The starting design was a 90-residue minibinder that rested its second and third helices against a largely helical patch of sarcosine oxidase subunit gamma from Rhizobium. All structures and binding effects here were computed, not measured.

Target: MLKPGVMQLWRPLPAEDYRAEVAGALVRTVDVGAQFMVSGALDRAAGIAGVCSEGAGALGLVTGTRFSLRLARERLLIVSDNAEAFVPGWHDDGYAVTSMSGAFVAFEIAGQGAIEIVKRATALPLTEPGRSAAVSFAGANVYLYRFGDESTIRLHIDRGLAGYLWQWFEELGRLTPIEAGRA

Starting design: GGDDEEEDERNLREIREFRKQLRKARKNPEDVDPDVAYKLMFRLFRLAREVRKSPDPELKEAMIEAFDAFAEFFEAYMKNQRRRRDDDDF

Backbone model:
């Protein structure tokens, strides 16, 4: 993991509800509730949390306040409005849980320009994006999915890299005009 | 100088050299320490801000290609950093 130095070399992540219009899309941070990284017997953990044990892959559509993202064969990120959904640690049913709620920042990219931003940032084939939500986005590992509808994209990124990604949105968005078409 | 045309030419040369540096660094990410990676990231955004001031489309295209090169480097760098940190030679 790249660690920021003692001297900040890019802007800090702004406060909650920060928004910017970038290349015909609205980019903002969002609160997603509690996040749990789960490994092992995913069917058992998913059943306890009331989420899909398959988990959405890259650009997969999820909705609501409780859902799951598939990260690897035996790894899910479970997002829940219940901060007490799991006690962190090993569970007798064969799965392990780590609380990740302070570790990730979530961005939302919404509007007609959102998919063009995604196309710039990732090499994913948009028609077959893959079974894992974990993808490279502007060189950083993120968990990339659609939320609520097909035009709203979210990603979760390590908090230490959120400032980098925010600058990436601002600077690259200004350099890469997209087909906006509407006032 | 202060001449906008001469500054654009300097920036274009700097971007081309930066892209070469990024391609070399991507090939050998194990040779890049975190301080060097920070300097490359800082240089990327500094150049982007300078390019934003110019209407020259060649300069903007070169800068967009530098972002692509940086993303390829950064992906390789981050993958290597995960391997080092995990120290999976138990």
């Amino acid at each position: 993991m790249l660690k920021p130095g003692v001297m900040q070399l890019w802007r800090p992540l702004p406060a909650e509800d920060y928004r910017a219009e970038v290349a015909g899309a609205l980019v903002r941070t969002v609160d997603v509730g509690a996040q749990f990284m789960v490994s092992g017997a995913l069917d058992r953990a998913a059943g306890i949390a009331g989420v899909c044990s398959e988990g959405a892959g890259a650009l997969g559509l999820v909705t609501g306040t409780r859902f799951s993202l598939r990260l690897a064969r035996e790894r899910l990120l479970i997002v829940s409005d219940n901060a007490e959904a799991f006690v962190p640690g090993w569970h007798d049913d064969g799965y392990a849980v780590t609380s990740m709620s302070g570790a990730f920042v979530a961005f939302e990219i919404a509007g007609q320009g959102a998919i063009e931003i995604v196309k710039r940032a990732t090499a994913l084939p948009l028609t077959e994006p893959g079974r894992s939500a974990a993808v490279s986005f502007a060189g950083a590992n993120v968990y990339l999915y659609r939320f609520g509808d097909e035009s709203t994209i979210r990603l979760h990124i390590d908090r230490g890299l959120a400032g980098y990604l925010w600058q990436w949105f601002e600077e690259l968005g200004r350099l890469t005009p997209i087909e906006a078409g509407r006032a | 100088g202060g001449d906008d045309e001469e500054e654009d030419e300097r920036n274009l040369r700097e971007i081309r050299e930066f892209r070469k540096q990024l391609r070399k660094a991507r090939k050998n990410p194990e040779d890049v320490d975190p301080d060097v990676a920070y300097k490359l990231m800082f240089r990327l955004f500094r150049l982007a801000r300078e390019v934003r001031k110019s209407p020259d489309p060649e300069l903007k295209e070169a800068m967009i290609e530098a972002f692509d090169a940086f993303a390829e480097f950064f992906e390789a760098y981050m993958k290597n950093q995960r391997r080092r940190r995990d120290d999976d030679d138990f």

At the center, binder F45, F67, F70 and F74 gathered around target Y164 and W168, while binder M63 and I64 covered target L175. Salt bridges joined binder R52 to target E171 and binder D68 to target R120. Each new design mutated the baseline, the best binder so far.

## Design 1

Changing A to Y at position 48, R to D at 52 and D to W at 68 made predicted binding far worse. No reliable pose emerged. Both salt-bridging side chains were gone, and D52 may have repelled target E171.

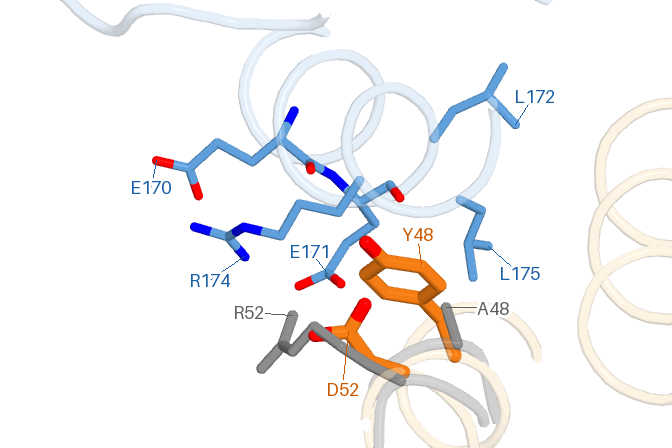
A48Y and R52D overlaid on the baseline pose, with old side chains gray, new ones orange and target residues, including E171 and R174, blue. The close-ups each come from a single predicted structure, whose polar contacts are dashed; the discussion ignores those that don't recur across predictions.

## Design 2

With Y to H at position 38 and Y to R at 77, expected binding was much weaker. The tyrosines had touched target L9 and L2, respectively. More polar replacements may have suited those leucines poorly, but the binder's placement was uncertain.

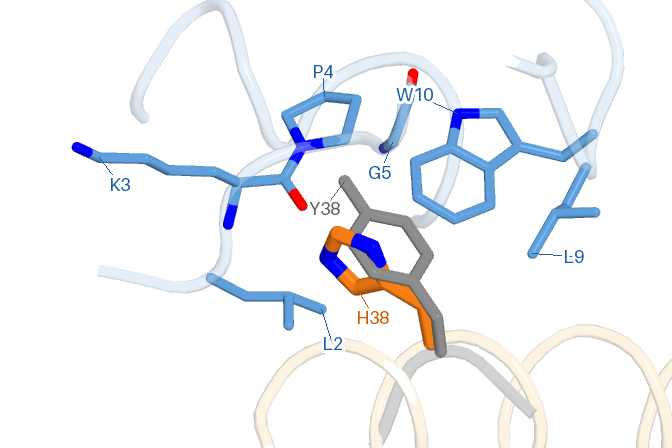
Y38H overlaid on the baseline pose near target L9 and W10.

## Design 3

R to Y at position 52, D to E at 68 and F to L at 70 fell far behind the baseline in predicted affinity. Both original salt bridges disappeared, and L70 only grazed target Y164. A new bridge from binder R49 to target E171 apparently could not compensate.

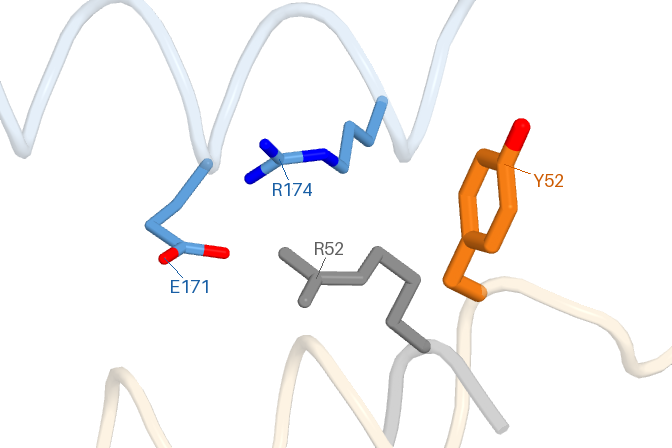
R52Y beside target E171 and R174.

## Design 4

When Y to Q at position 38 and Y to F at 77 were modeled, the complex was about as stable, so the baseline stayed. Position 38 traded target L9 for V6, and F77 let go of target L2, suggesting that neither tyrosine was essential.

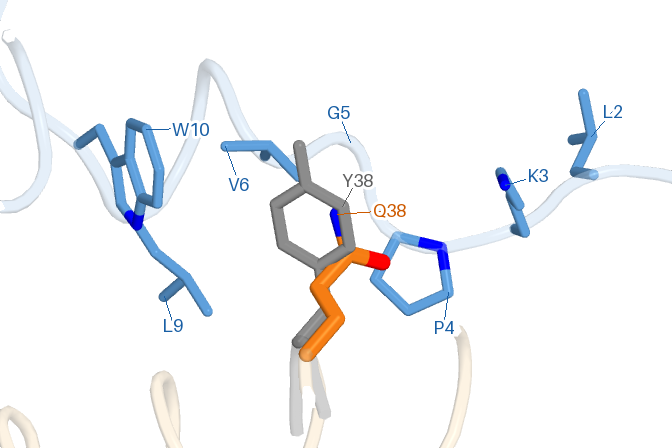
Y38Q near target V6 and L9.

## Design 5

The design with A to V at position 48 and K to L at 60 was dropped, predicted to bind far worse. It had no dependable pose. Valine, a poorer helix former, may have fitted badly where alanine had met target E171.

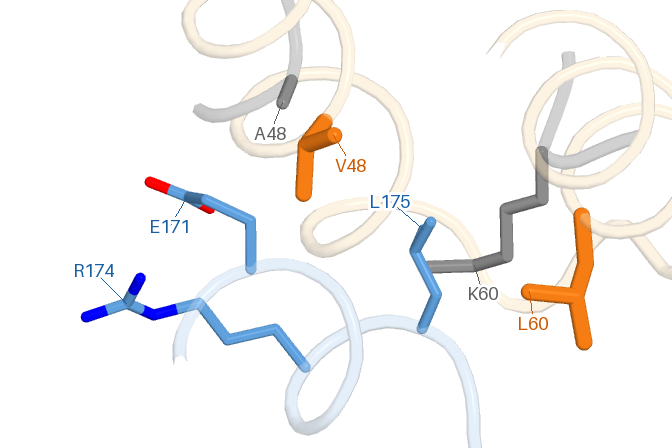
A48V and K60L with target E171, R174 and L175.

## Design 6

For F to S at position 42, R to Y at 49 and D to N at 68, expected binding was much weaker. Neutral N68 could not form the salt bridge to target R120. The binder also shifted, separating its F45 from target W168 and breaking its R52 bridge to target E171.

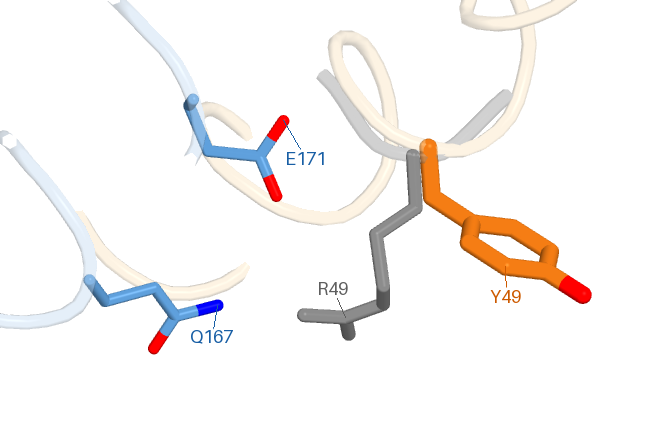
R49Y beside target Q167 and E171.

## Design 7

Against the baseline, M to E at position 63, F to Q at 67 and Q to E at 81 gave far weaker computed binding. M63 and F67 had both covered target L175, with F67 also reaching target W168 and L172. Polar replacements probably suited this greasy patch badly, and no convincing pose remained.

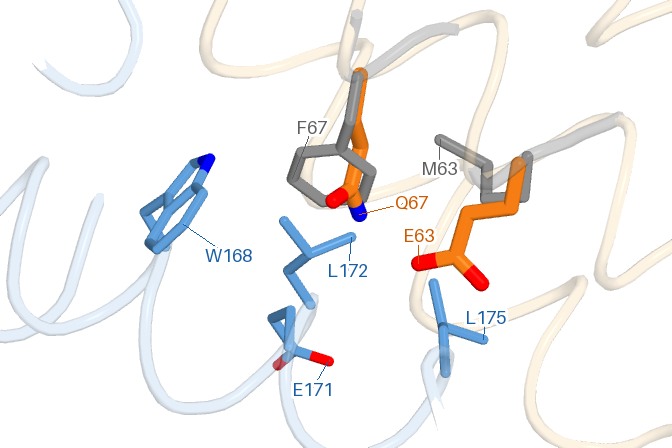
F67Q and M63E overlaid on the baseline pose near target W168, L172 and L175.

## Design 8

Modeling M to Q at position 63, A to E at 71 and Y to M at 77 greatly destabilized the complex, leaving its arrangement unclear. Binder A71 had sat against target A138, where a long, charged side chain may have lacked room.

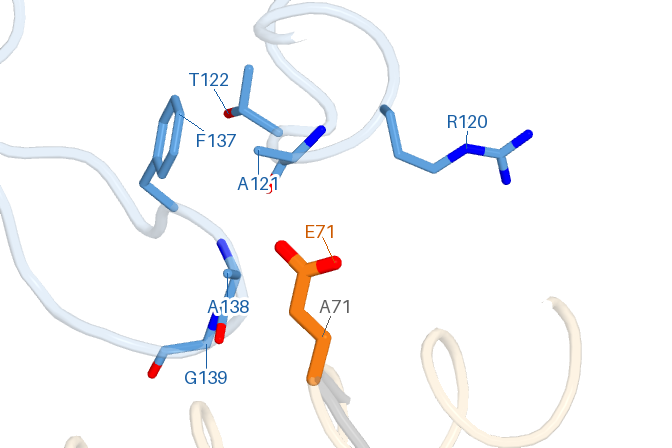
A71E overlaid on the baseline pose near target A138 and G139.

## Design 9

E to Q at position 14, F to M at 67 and A to G at 71 made a keeper, predicted to bind better. M67 held on to target W168 and L172 while trading L175 for E171. G71 lightly brushed target A138 and G139, and binder I64 gained contact with target R120. Q14 stayed off the interface.

Flexible methionine and tiny glycine may have let the helix settle more comfortably, though neither was tested alone. All three mutations entered the baseline.

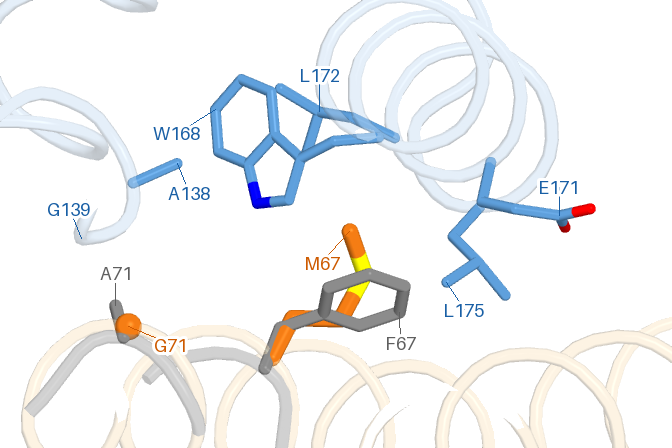
F67M and A71G with target A138, G139, W168 and L172.

## Design 10

With Y to M at position 38, F to Y at 42 and I to K at 64, expected binding was far weaker than the new baseline's. I64 had nestled against target R120, L175 and T176. Lysine may have been repelled by that arginine, though there was no trustworthy pose to check.

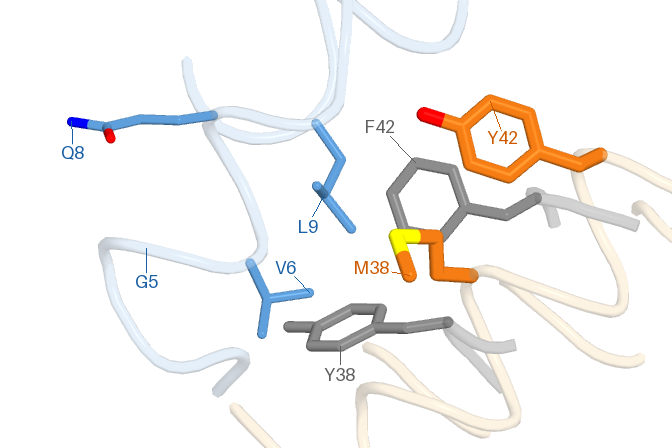
Y38M and F42Y near target V6, Q8 and L9.

## Design 11

Y to F at position 38 and F to Y at both 70 and 74 left predicted affinity far below the baseline's, with the pose unresolved. Both phenylalanines had leaned on target Y164, and burying added hydroxyls there may have been costly.

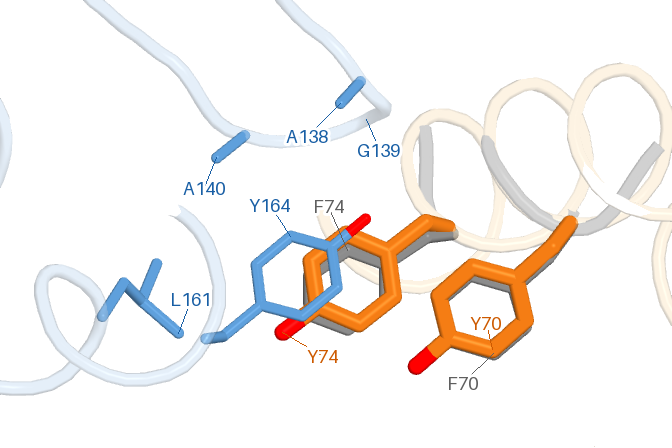
F70Y and F74Y overlaid on the baseline pose near target L161 and Y164.

## Design 12

When F to L at position 45, M to Y at 67 and E to Y at 75 were modeled, the complex was severely destabilized and found no clear arrangement. F45 had spanned target Y164, Q167, W168 and E171. Leucine probably covered less of that surface, while Y67 may have crowded it.

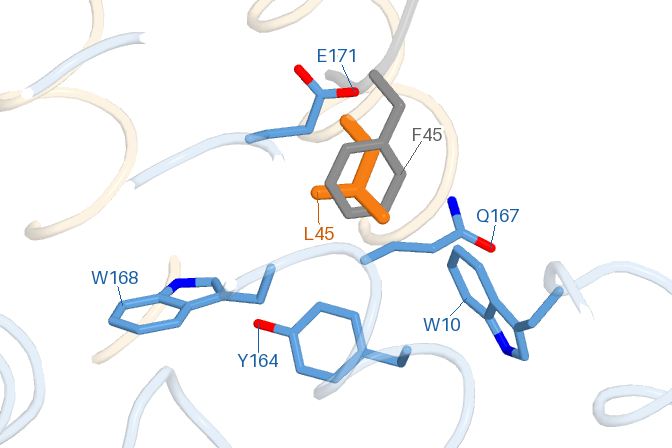
F45L with target Y164, Q167, W168 and E171.

## Design 13

Y to Q at position 38, F to R at 74 and R to K at 82 were discarded for far worse predicted binding. The binder could not be placed reliably. Since Q38 had been tolerated earlier, suspicion fell on R74, which brought charge to where phenylalanine had met target L161 and Y164.

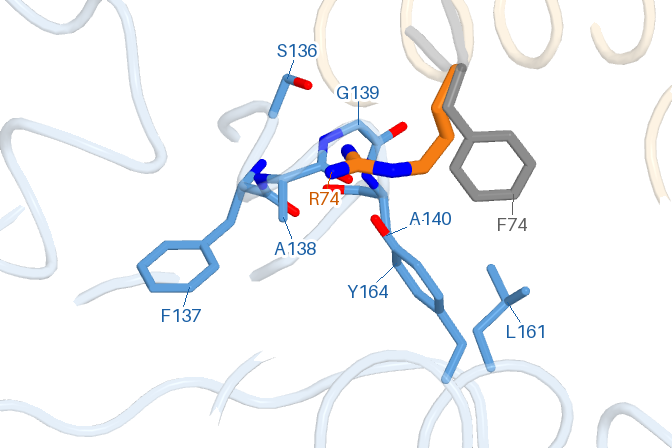
F74R overlaid on the baseline pose near target G139, L161 and Y164.

## Design 14

For Y to I at position 38, D to W at 68 and F to L at 74, expected binding was much weaker. W68 exchanged the bridge to target R120 for contacts with target A121, T122 and G139. The binder moved, and although its E61 picked up the bridge and its L74 still met target Y164, its F45 lost target Y164 and W168. That loss may have outweighed the gains.

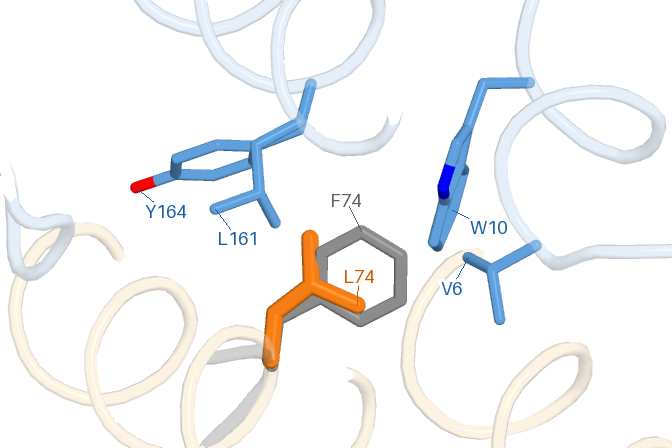
F74L near target W10, L161 and Y164, with the old binder overlaid on the new pose.

## Design 15

Compared with the baseline, R to G at position 52 and M to L at 78 gave tighter predicted binding. With R52 gone, binder R49 took over the bridge to target E171, though it also approached the like charges of target R11 and R174. L78, like the methionine, only skimmed the target. The contacts did not clearly explain the gain. Both mutations were carried forward.

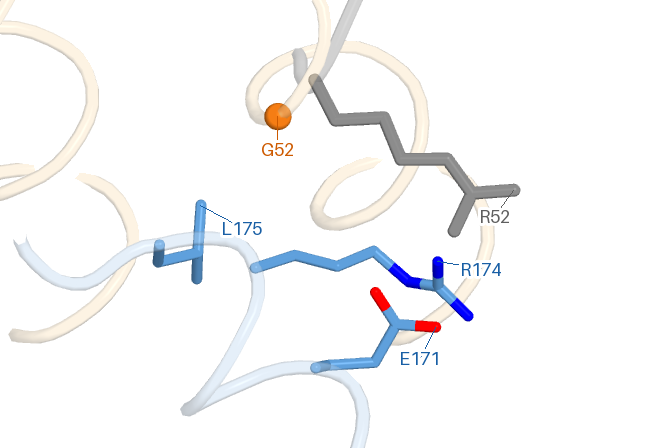
R52G with target E171, R174 and L175.

## Design 16

P to A at position 34, M to E at 67 and L to V at 78 strongly destabilized the modeled complex, leaving no credible pose. M67 had lain against target W168 and L172, where glutamate would probably bury a charge close to target E171.

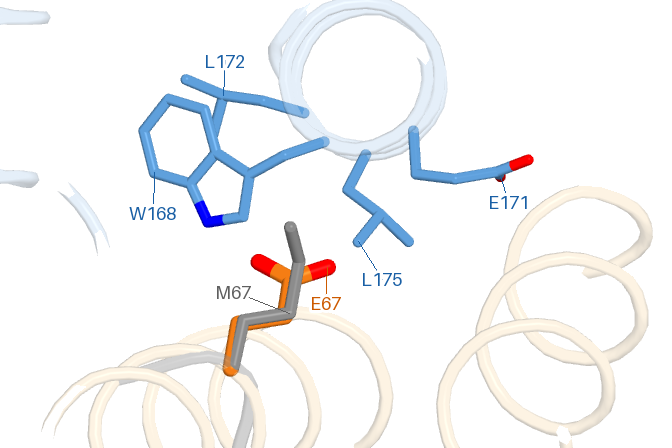
M67E overlaid on the baseline pose near target W168, E171 and L172.

## Design 17

F to D at position 42, E to A at 61 and F to L at 74 were kept, with better predicted binding. Positions 42 and 61 made no lasting target contact before or after. L74 retained target G139 and Y164 but lost L161. Binder M67 regained target E171, and binder R49 no longer sat near target R11, perhaps easing repulsion. No single mutation could be credited.

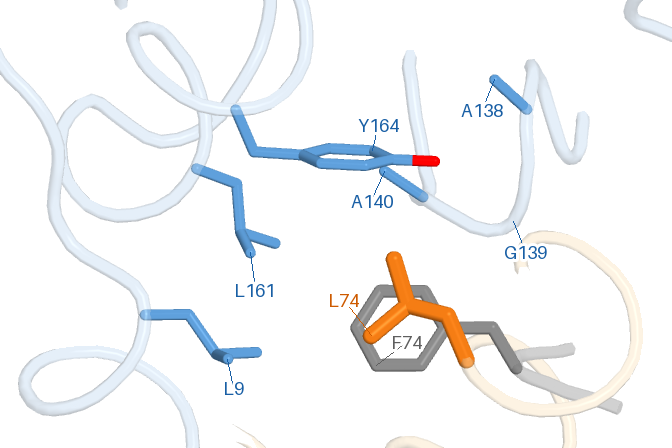
F74L with target G139, L161 and Y164.

## The final design

Design 17 was the best overall, predicted to bind far better than the start. It carried Q14, D42, G52, A61, M67, G71, L74 and L78.

Final sequence: GGDDEEEDERNLRQIREFRKQLRKARKNPEDVDPDVAYKLMDRLFRLAREVGKSPDPELKAAMIEAMDAFGEFLEAYLKNQRRRRDDDDF

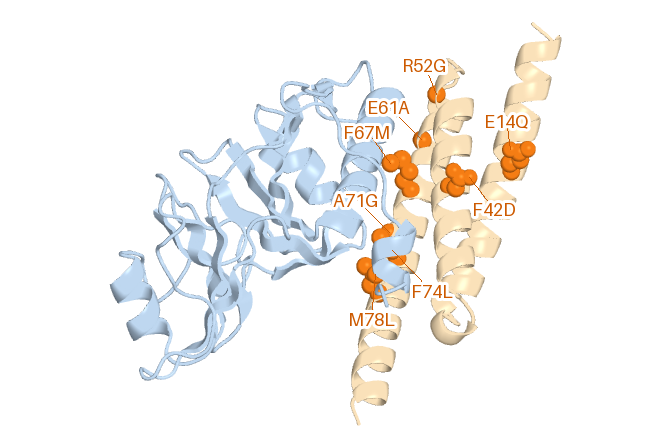
The final complex, with the target pale blue, the binder pale orange and side chains that differ from the start as orange spheres.

## What this target wanted

The predictions favored a hydrophobic face over target Y164, W168, L172 and L175. On the binder, that meant phenylalanine at 45 and 70, nonpolar side chains at 63, 64, 67 and 74, and a very small residue at 71. They also favored aspartate at 68, paired with target R120, as every design that replaced it fared far worse. Binder positions 38 and 77 tolerated some change, and the salt bridge from 52 was dispensable.

The predictions disfavored charged or polar additions to that hydrophobic face, and larger side chains at binder positions 48 and 71. Because mutations always came in groups, each of these preferences remained an inference.